The starting design is a 70-residue minibinder that lays two helices against a mostly helical site on an eL8/eL30/eS12/Gadd45 domain-containing protein from Tubulinosematidae. All structures and effects on binding described here are computed predictions, not measurements.

Target sequence: MSEEQSSLNLALSQVFSVAKGHNQLVVGFRQVASILQREKPKFVCIAKDMESQANSILLALCKKSEIPVIYIETRKELASLAGKGGKIGVIALKDFVFATTGRSFISNLLKDMTLSNQ

Starting design: DEEEELEILISLFKFLRRVFFFDDDDEDDEDDEKIKEEIRRILLILVEVYFEDYEDREQLREEVLKFIAQ

The predicted pose of the binder on its target:
Amino acid sequence: MSEEQSSLNLALSQVFSVAKGHNQLVVGFRQVASILQREKPKFVCIAKDMESQANSILLALCKKSEIPVIYIETRKELASLAGKGGKIGVIALKDFVFATTGRSFISNLLKDMTLSNQ
Amino acid sequence: DEEEELEILISLFKFLRRVFFFDDDDEDDEDDEKIKEEIRRILLILVEVYFEDYEDREQLREEVLKFIAQ
């Protein structure tokens, strides 16, 4: 695991913890698919080993609403970042709530993704 | 071609129906219609995003809506 991936995981763990405490973390395919039609979450985190049909649907919804996507390798890892057991295929962050080091890291990451996407 | 695109969309529709209705204890009338409308909107977005340049997109959209109505 690279140092950048470790920093990303730390930042995600921090912002997910804050968001969860303030009901700003949305977990699961159905719930995330539903809010993508009604709201604009700050980003969506998708596990690469999620079922392919779910992934295709989520990517289309995110593209339609212009929501950035961050990938994590596995559903187990994504669940761990949210402080949960089991497997989670997708998480949406509705709001960062507070200024944190993790928020700053992720905000810069998302800005860089937008610029390189042209 | 069109049949292949339709089969993809039907497969995604069946996936969505399974997920959205799996734990639905309230199968009654109004909630079911709201869920069906949500699935319909998602499928239309899928057509828009994945088949943007498809010649017969309107026909594809109509066939999807027809299948969903069954």
């Amino acid at each position: 695991m690279s140092e950048e991936q470790s920093s990303l995981n730390l930042a995600l763990s921090q912002v997910f913890s804050v968001a969860k405490g303030h009901n700003q973390l949305v977990v699961g395919f159905r719930q995330v698919a539903s809010i993508l039609q009604r709201e604009k979450p700050k980003f969506v985190c998708i596990a690469k080993d999620m079922e392919s049909q779910a992934n295709s649907i989520l990517l289309a919804l995110c593209k339609k609403s212009e929501i950035p996507v961050i990938y994590i390798e596995t559903r187990k890892e994504l669940a761990s970042l949210a402080g949960k057991g089991g497997k989670i295929g997708v998480i949406a962050l509705k709001d960062f709530v507070f200024a944190t080091t993790g928020r700053s890291f992720i905000s810069n990451l998302l800005k860089d993704m937008t610029l390189s996407n042209q | 071609d069109e049949e292949e695109e339709l089969e993809i969309l039907i497969s995604l529709f069946k996936f969505l129906r399974r997920v959205f209705f799996f734990d639905d204890d309230d199968e009654d009338d109004e909630d079911d219609e709201k869920i069906k409308e949500e699935i319909r909107r998602i499928l239309l977005i899928l057509v828009e995003v994945y088949f943007e340049d498809y010649e017969d997109r309107e026909q594809l959209r109509e066939e999807v809506l027809k299948f969903i109505a069954q």

On the binder's first helix, L12, F15, L16 and V19 together cover target F29, Q53, A54 and I57, while S11 hydrogen-bonds to target Q53 and F20 lies against target R30. On the second, E38 and R41 hydrogen-bond to target Q37, and E38 also to target S34. Binder I42, I45, L46, V49 and Y50 follow the target helix spanning S56 to K64, and binder E48 forms a salt bridge with K64. Substitutions always refer to the binder, and each trial is compared with the current lead, initially this design.

In trial 1, the predicted interface for S11H+E38R is far worse than that of the current lead. No reliable binding mode emerges. Histidine replaces a small hydrogen-bonding partner of target Q53, and arginine reverses the charge facing target S34 and Q37. Either change could be responsible.

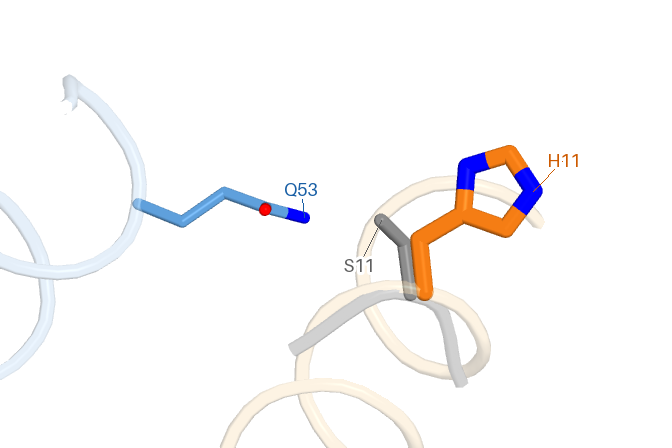
S11H near target Q53, overlaid on the earlier design's pose, with the old side chain gray, the new one orange and target residues blue. Only one of the repeated predictions is pictured each time, with dashes for its possible hydrogen bonds; only those that persist from model to model count as bonds in the text.

Trial 2 tests V19T+E38V, and predicted binding is greatly diminished, again without a dependable placement. Threonine puts a hydroxyl where valine touched the ring of target F29, while valine at 38 cannot make glutamate's side-chain hydrogen bonds. The two effects cannot be separated.

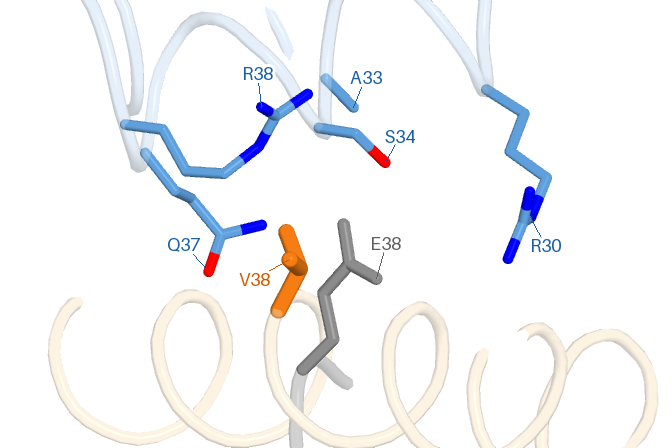
E38V overlaid on the earlier pose, with target R30, A33, S34, Q37 and R38.

As far as predicted binding goes, I45E in trial 3 is strongly detrimental. The isoleucine rests against target L61 and K64, whereas the variant has no clear docked position. Glutamate might pair with the lysine, but placing a charge against the leucine probably costs more.

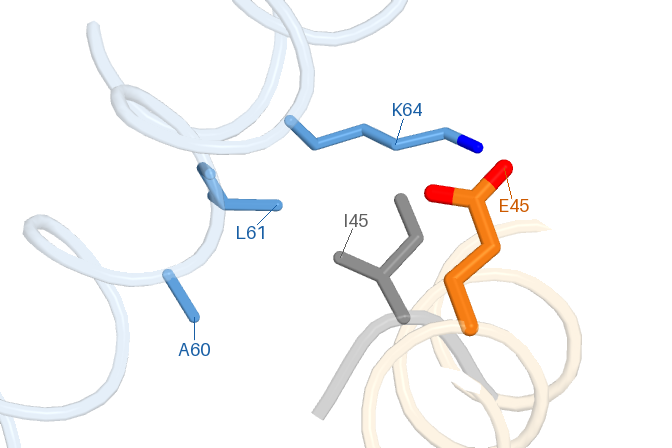
I45E overlaid on the earlier pose, with target A60, L61 and K64.

For F20R+I45M in trial 4, the modelled interface is far poorer than the current lead's, and the binder's placement is uncertain. Arginine at 20 would bring positive charge to target R30, where an aromatic ring lay. Methionine keeps position 45 nonpolar but is more flexible and unbranched. Both are plausible liabilities.

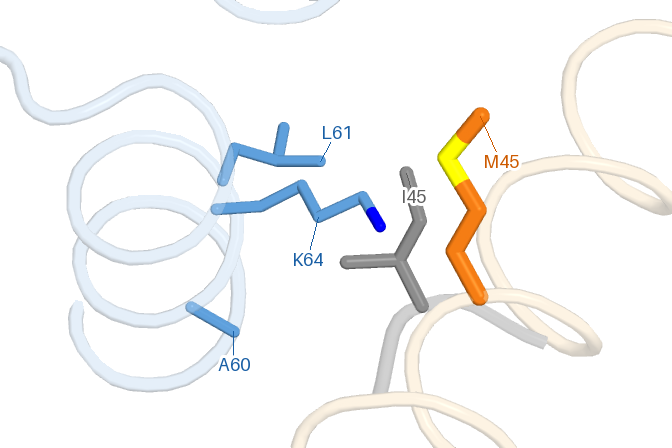
I45M overlaid on the earlier pose, with target A60, L61 and K64.

Trial 5 introduces F22I, and predicted binding is essentially preserved. Neither residue makes lasting contact with the target, which probably explains the tolerance. The starting design remains the current lead.

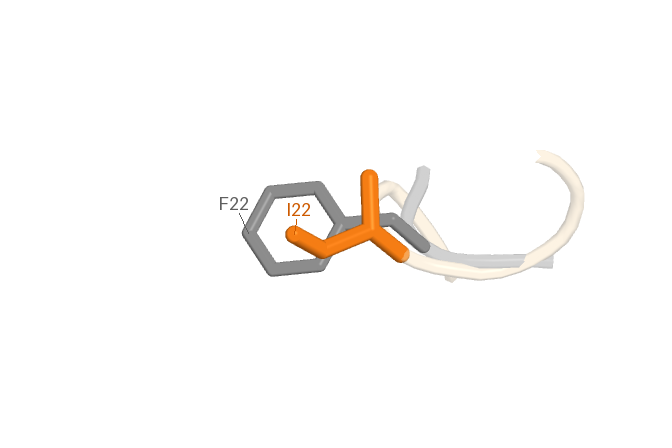
F22I, with no target residue close enough to draw.

L46A in trial 6 is about neutral for computed binding and is not kept. Leucine's contact with target I57 gives way to a faint one between alanine and target A60. Elsewhere, binder R18 gains a salt bridge with target E51, while S11 loses its backbone hydrogen bond to target Q53 and I42 loses contact with target L61. These shifts may offset one another.

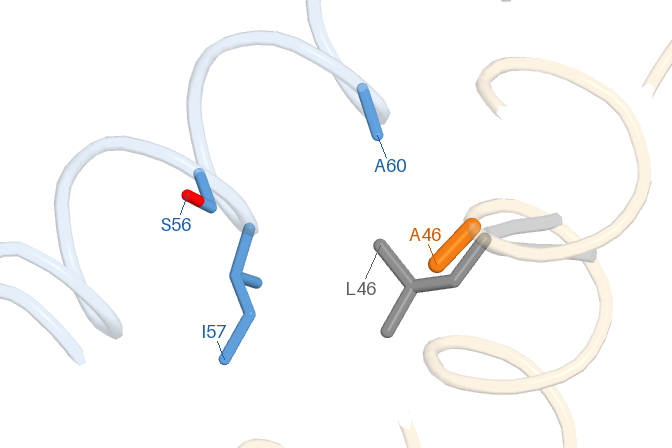
L46A with target S56, I57 and A60.

In trial 7, Y50D gives a predicted interface far worse than the current lead's, with no trustworthy arrangement of the complex. Tyrosine lies over target S56 and A60 and hydrogen-bonds to the S56 backbone. Short, charged aspartate probably cannot replace that coverage.

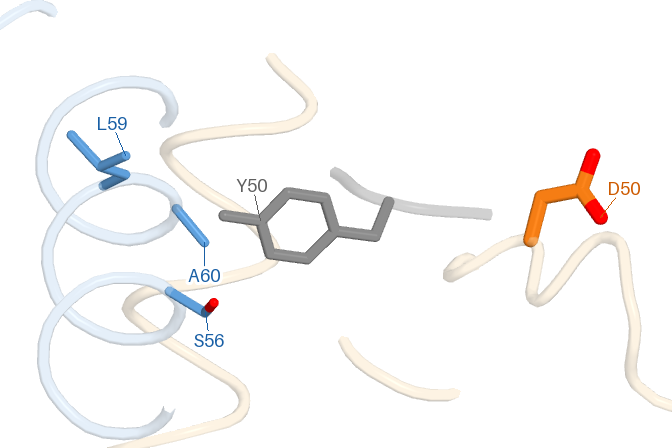
Y50D overlaid on the earlier pose, with target S56, L59 and A60.

With E38L+L46V in trial 8, expected binding is roughly preserved, and the current lead stands. Leucine gives up the hydrogen bonds to target S34 and Q37 but lies against both, and valine still reaches target I57. The bonds at 38 thus appear dispensable in this combination, perhaps because nonpolar contact compensates.

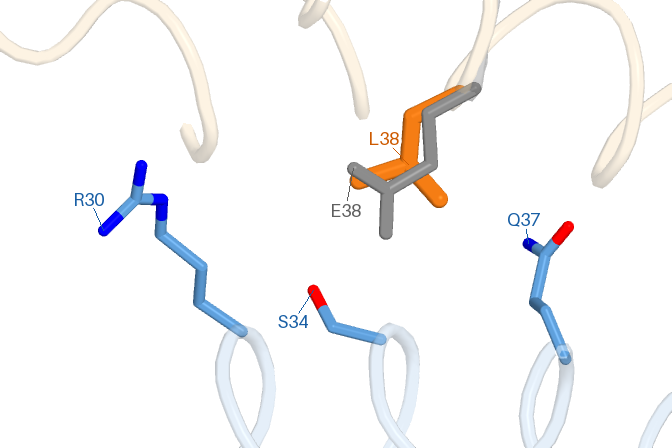
E38L with target R30, S34 and Q37.

L16I+Y50F in trial 9 is detrimental to predicted binding. Isoleucine at 16 retains target I57 but no longer reaches F29. Phenylalanine at 50 still covers target S56 and A60 but lacks the hydroxyl that bonded to the S56 backbone. Either loss could account for the decline.

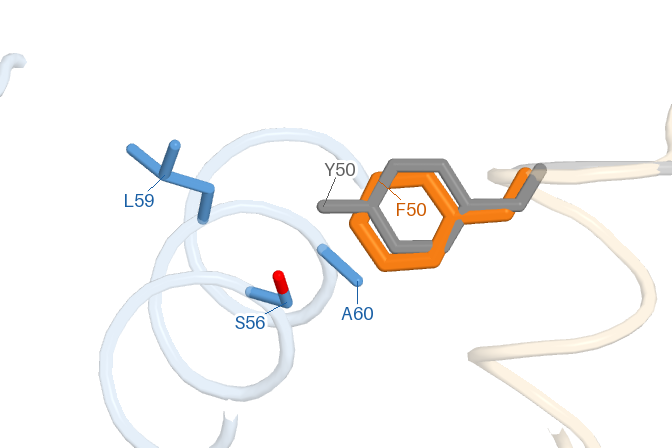
Y50F with target S56, L59 and A60.

The modelled interface for F15M in trial 10 is far worse than that of the current lead. The phenylalanine spans target F29, Q53, A54 and I57, while the methionine variant cannot be placed with confidence. Nonpolar character alone seems insufficient here, possibly because a flexible chain holds the site less well.

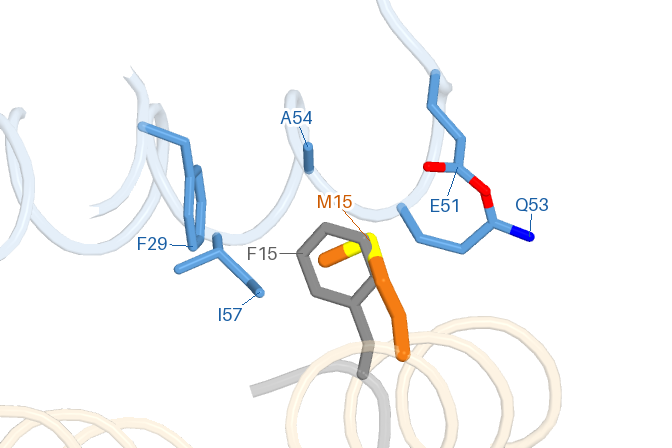
F15M with target F29, E51, Q53, A54 and I57.

Trial 11 combines R41I+I45N, and computed binding is sharply diminished. At 41, a hydrogen bond to target Q37 becomes a marginal contact. Asparagine at 45 keeps target K64 but loses L61. Binder E48 also stops packing against target K64, although binder L46 gains contact with target A60. The result fits a need for nonpolar coverage of L61, but R41I may contribute.

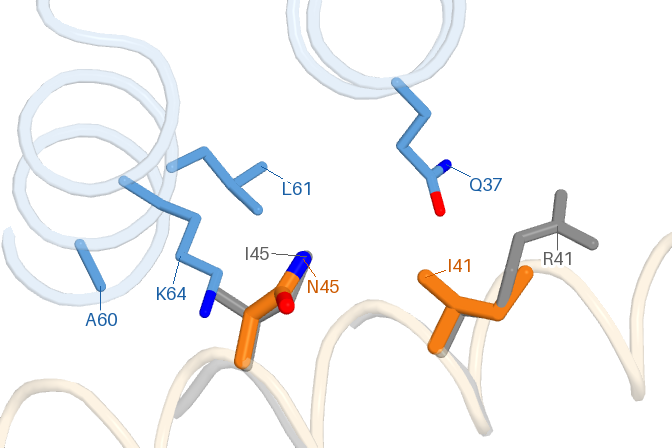
R41I+I45N with target Q37, A60, L61 and K64.

I42E+Y50M in trial 12 is predicted to be highly detrimental, leaving no well-defined complex. Glutamate introduces charge where isoleucine met target Q37 and L61, and methionine removes the ring over target S56 and A60. Neither can be blamed alone.

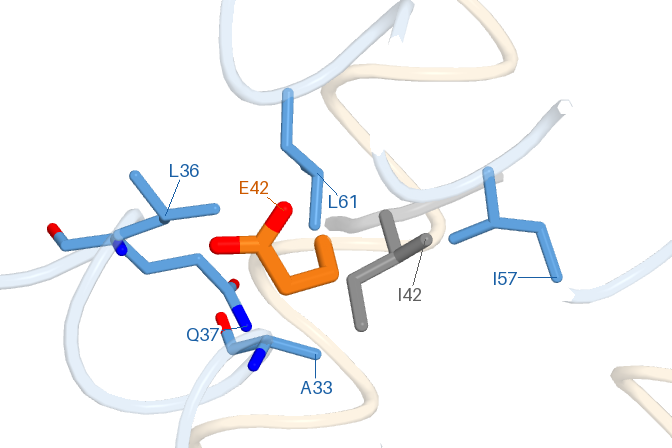
I42E overlaid on the earlier pose, with target A33, L36, Q37, I57 and L61.

In trial 13, the predicted interface for E2F is better than that of the current lead. Neither residue at this position in the first helix touches the target consistently, so the contacts do not explain the gain. Removing a charge from this very acidic binder may act indirectly. The E2F variant becomes the current lead.

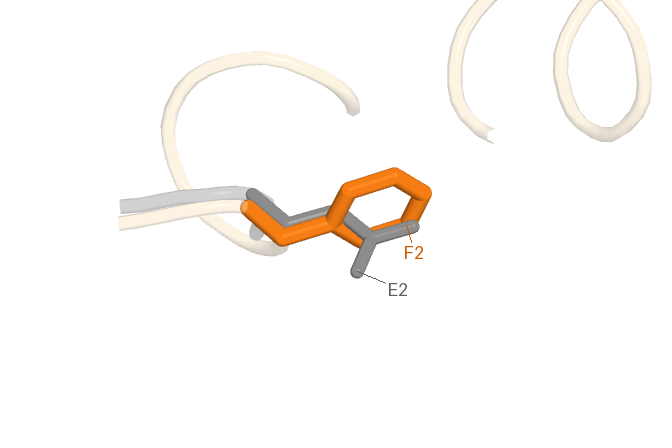
E2F, with no target residue near enough to appear.

Trial 14 adds I35Y+E38H, and expected binding is diminished. Tyrosine lies against target R30 and hydrogen-bonds to it, where isoleucine only grazed it. Histidine, however, loses the bonds to target S34 and Q37 and scarcely meets either. Unlike leucine at 38, it offers little in exchange, which may outweigh the new contact.

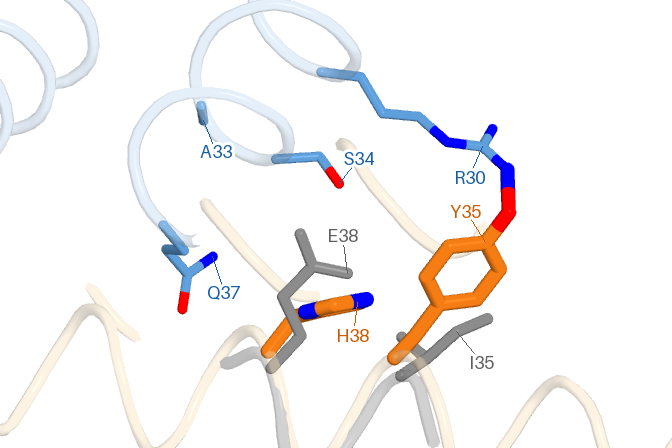
I35Y+E38H with target R30, A33, S34 and Q37.

D26L in trial 15 is roughly neutral for predicted binding and is not retained. This binder loop position has no stable target contact before or after. Removing a negative charge therefore does not appear to help everywhere.

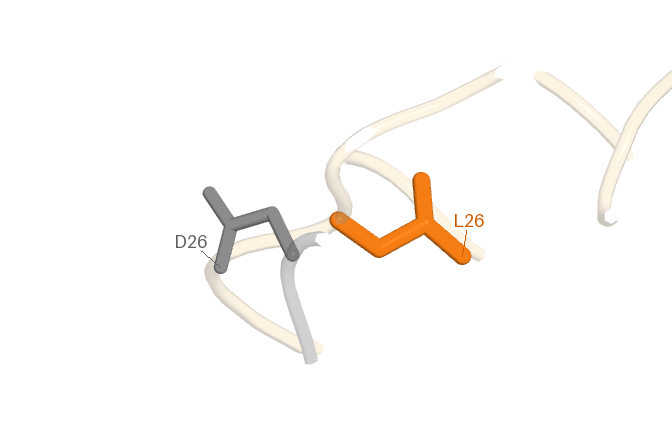
D26L, with no target residue within drawing range.

For F15L in trial 16, the modelled interface is about equal to the current lead's, which stays in place. Leucine keeps only target Q53, giving up F29, A54 and I57, while binder E38 gains packing against target Q37. An aromatic ring is apparently not essential at 15. The contacts do not explain why leucine is tolerated when methionine, tested before E2F was added, is not.

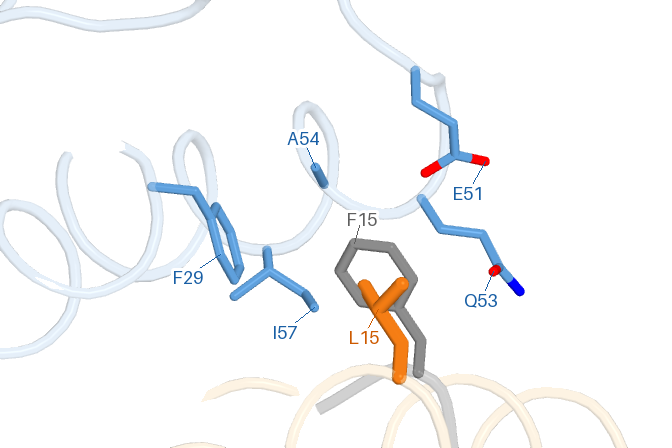
F15L with target F29, E51, Q53, A54 and I57.

With D1S+L12D in trial 17, predicted binding is enhanced. Position 1 makes no sustained target contact as either residue. At 12, aspartate turns leucine's packing against target Q53 into a hydrogen bond and still touches target I57. A carboxylate suits the glutamine amide and may explain the gain, though D1S could contribute. Binder Y50 loses its bond to the target S56 backbone, suggesting that this bond is not essential. Both substitutions join E2F in the current lead.

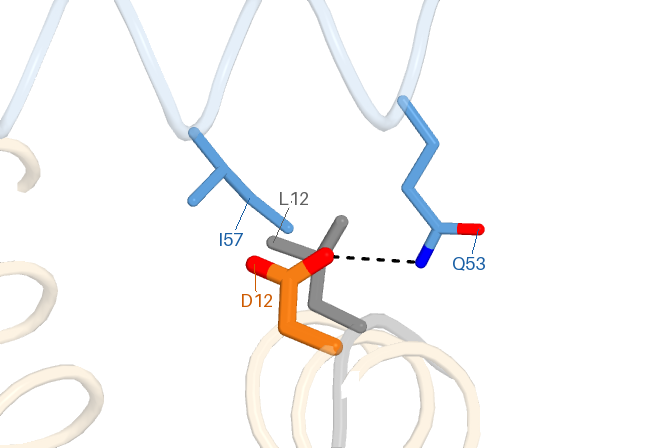
L12D with target Q53 and I57.

V49A in trial 18 is detrimental to computed binding and is not kept. Alanine retains target A60 but no longer reaches K63. Binder I42, I45 and L46 gain contacts with target A33, Q37 and L61, respectively, but these apparently do not make up for the smaller side chain.

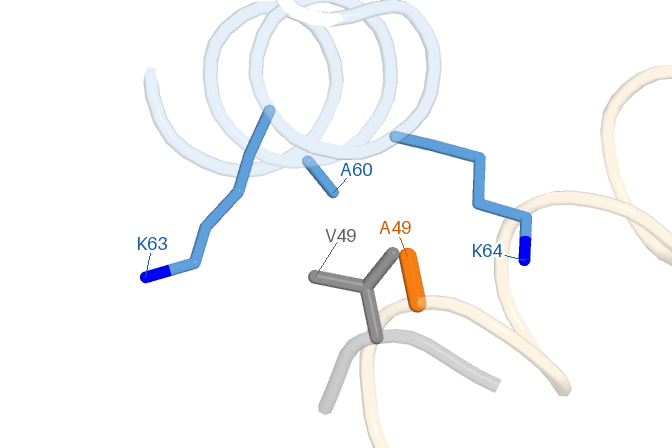
V49A with target A60, K63 and K64.

The best design overall is D1S+E2F+L12D, with a confidently modelled interface and far better predicted binding than the starting design.

Final design: SFEEELEILISDFKFLRRVFFFDDDDEDDEDDEKIKEEIRRILLILVEVYFEDYEDREQLREEVLKFIAQ

Most original contacts persist. Binder D12 adds its hydrogen bond to target Q53, and F20 gains a backbone hydrogen bond to target R30. Binder R41 no longer bonds to target Q37, and Y50 rests on target A60 alone.

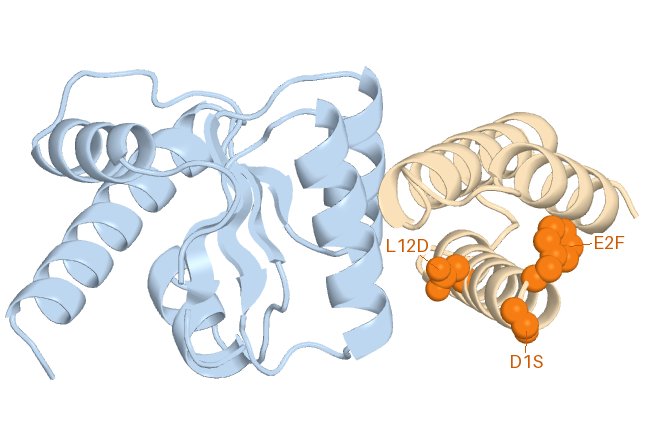
The final complex, with the target pale blue, the binder pale orange and side chains that differ from the start as orange spheres.

The predictions favor a binder with nonpolar coverage of target F29, I57, A60 and L61, flanked by polar partners. The clearest preferences on the second helix are isoleucine at 45 against target L61 and K64, valine at 49 reaching target K63, and tyrosine at 50 over target A60. Position 46 tolerates smaller nonpolar residues. On the first helix, position 15 accepts phenylalanine or leucine. Binder L16, V19, F20 and I42 are prudent to keep, although each is changed only in a pair.

Among polar contacts, the favored design offers S11 and D12 to target Q53, E38 to target S34 and Q37, and the untested E48 to target K64. Leucine is also tolerated at 38 alongside L46V, and phenylalanine at 2 is favored for reasons the contacts do not reveal. The predictions argue against acidic residues at 45 or 50, methionine at 15 and alanine at 49, and, less directly, against histidine, arginine or valine at 38.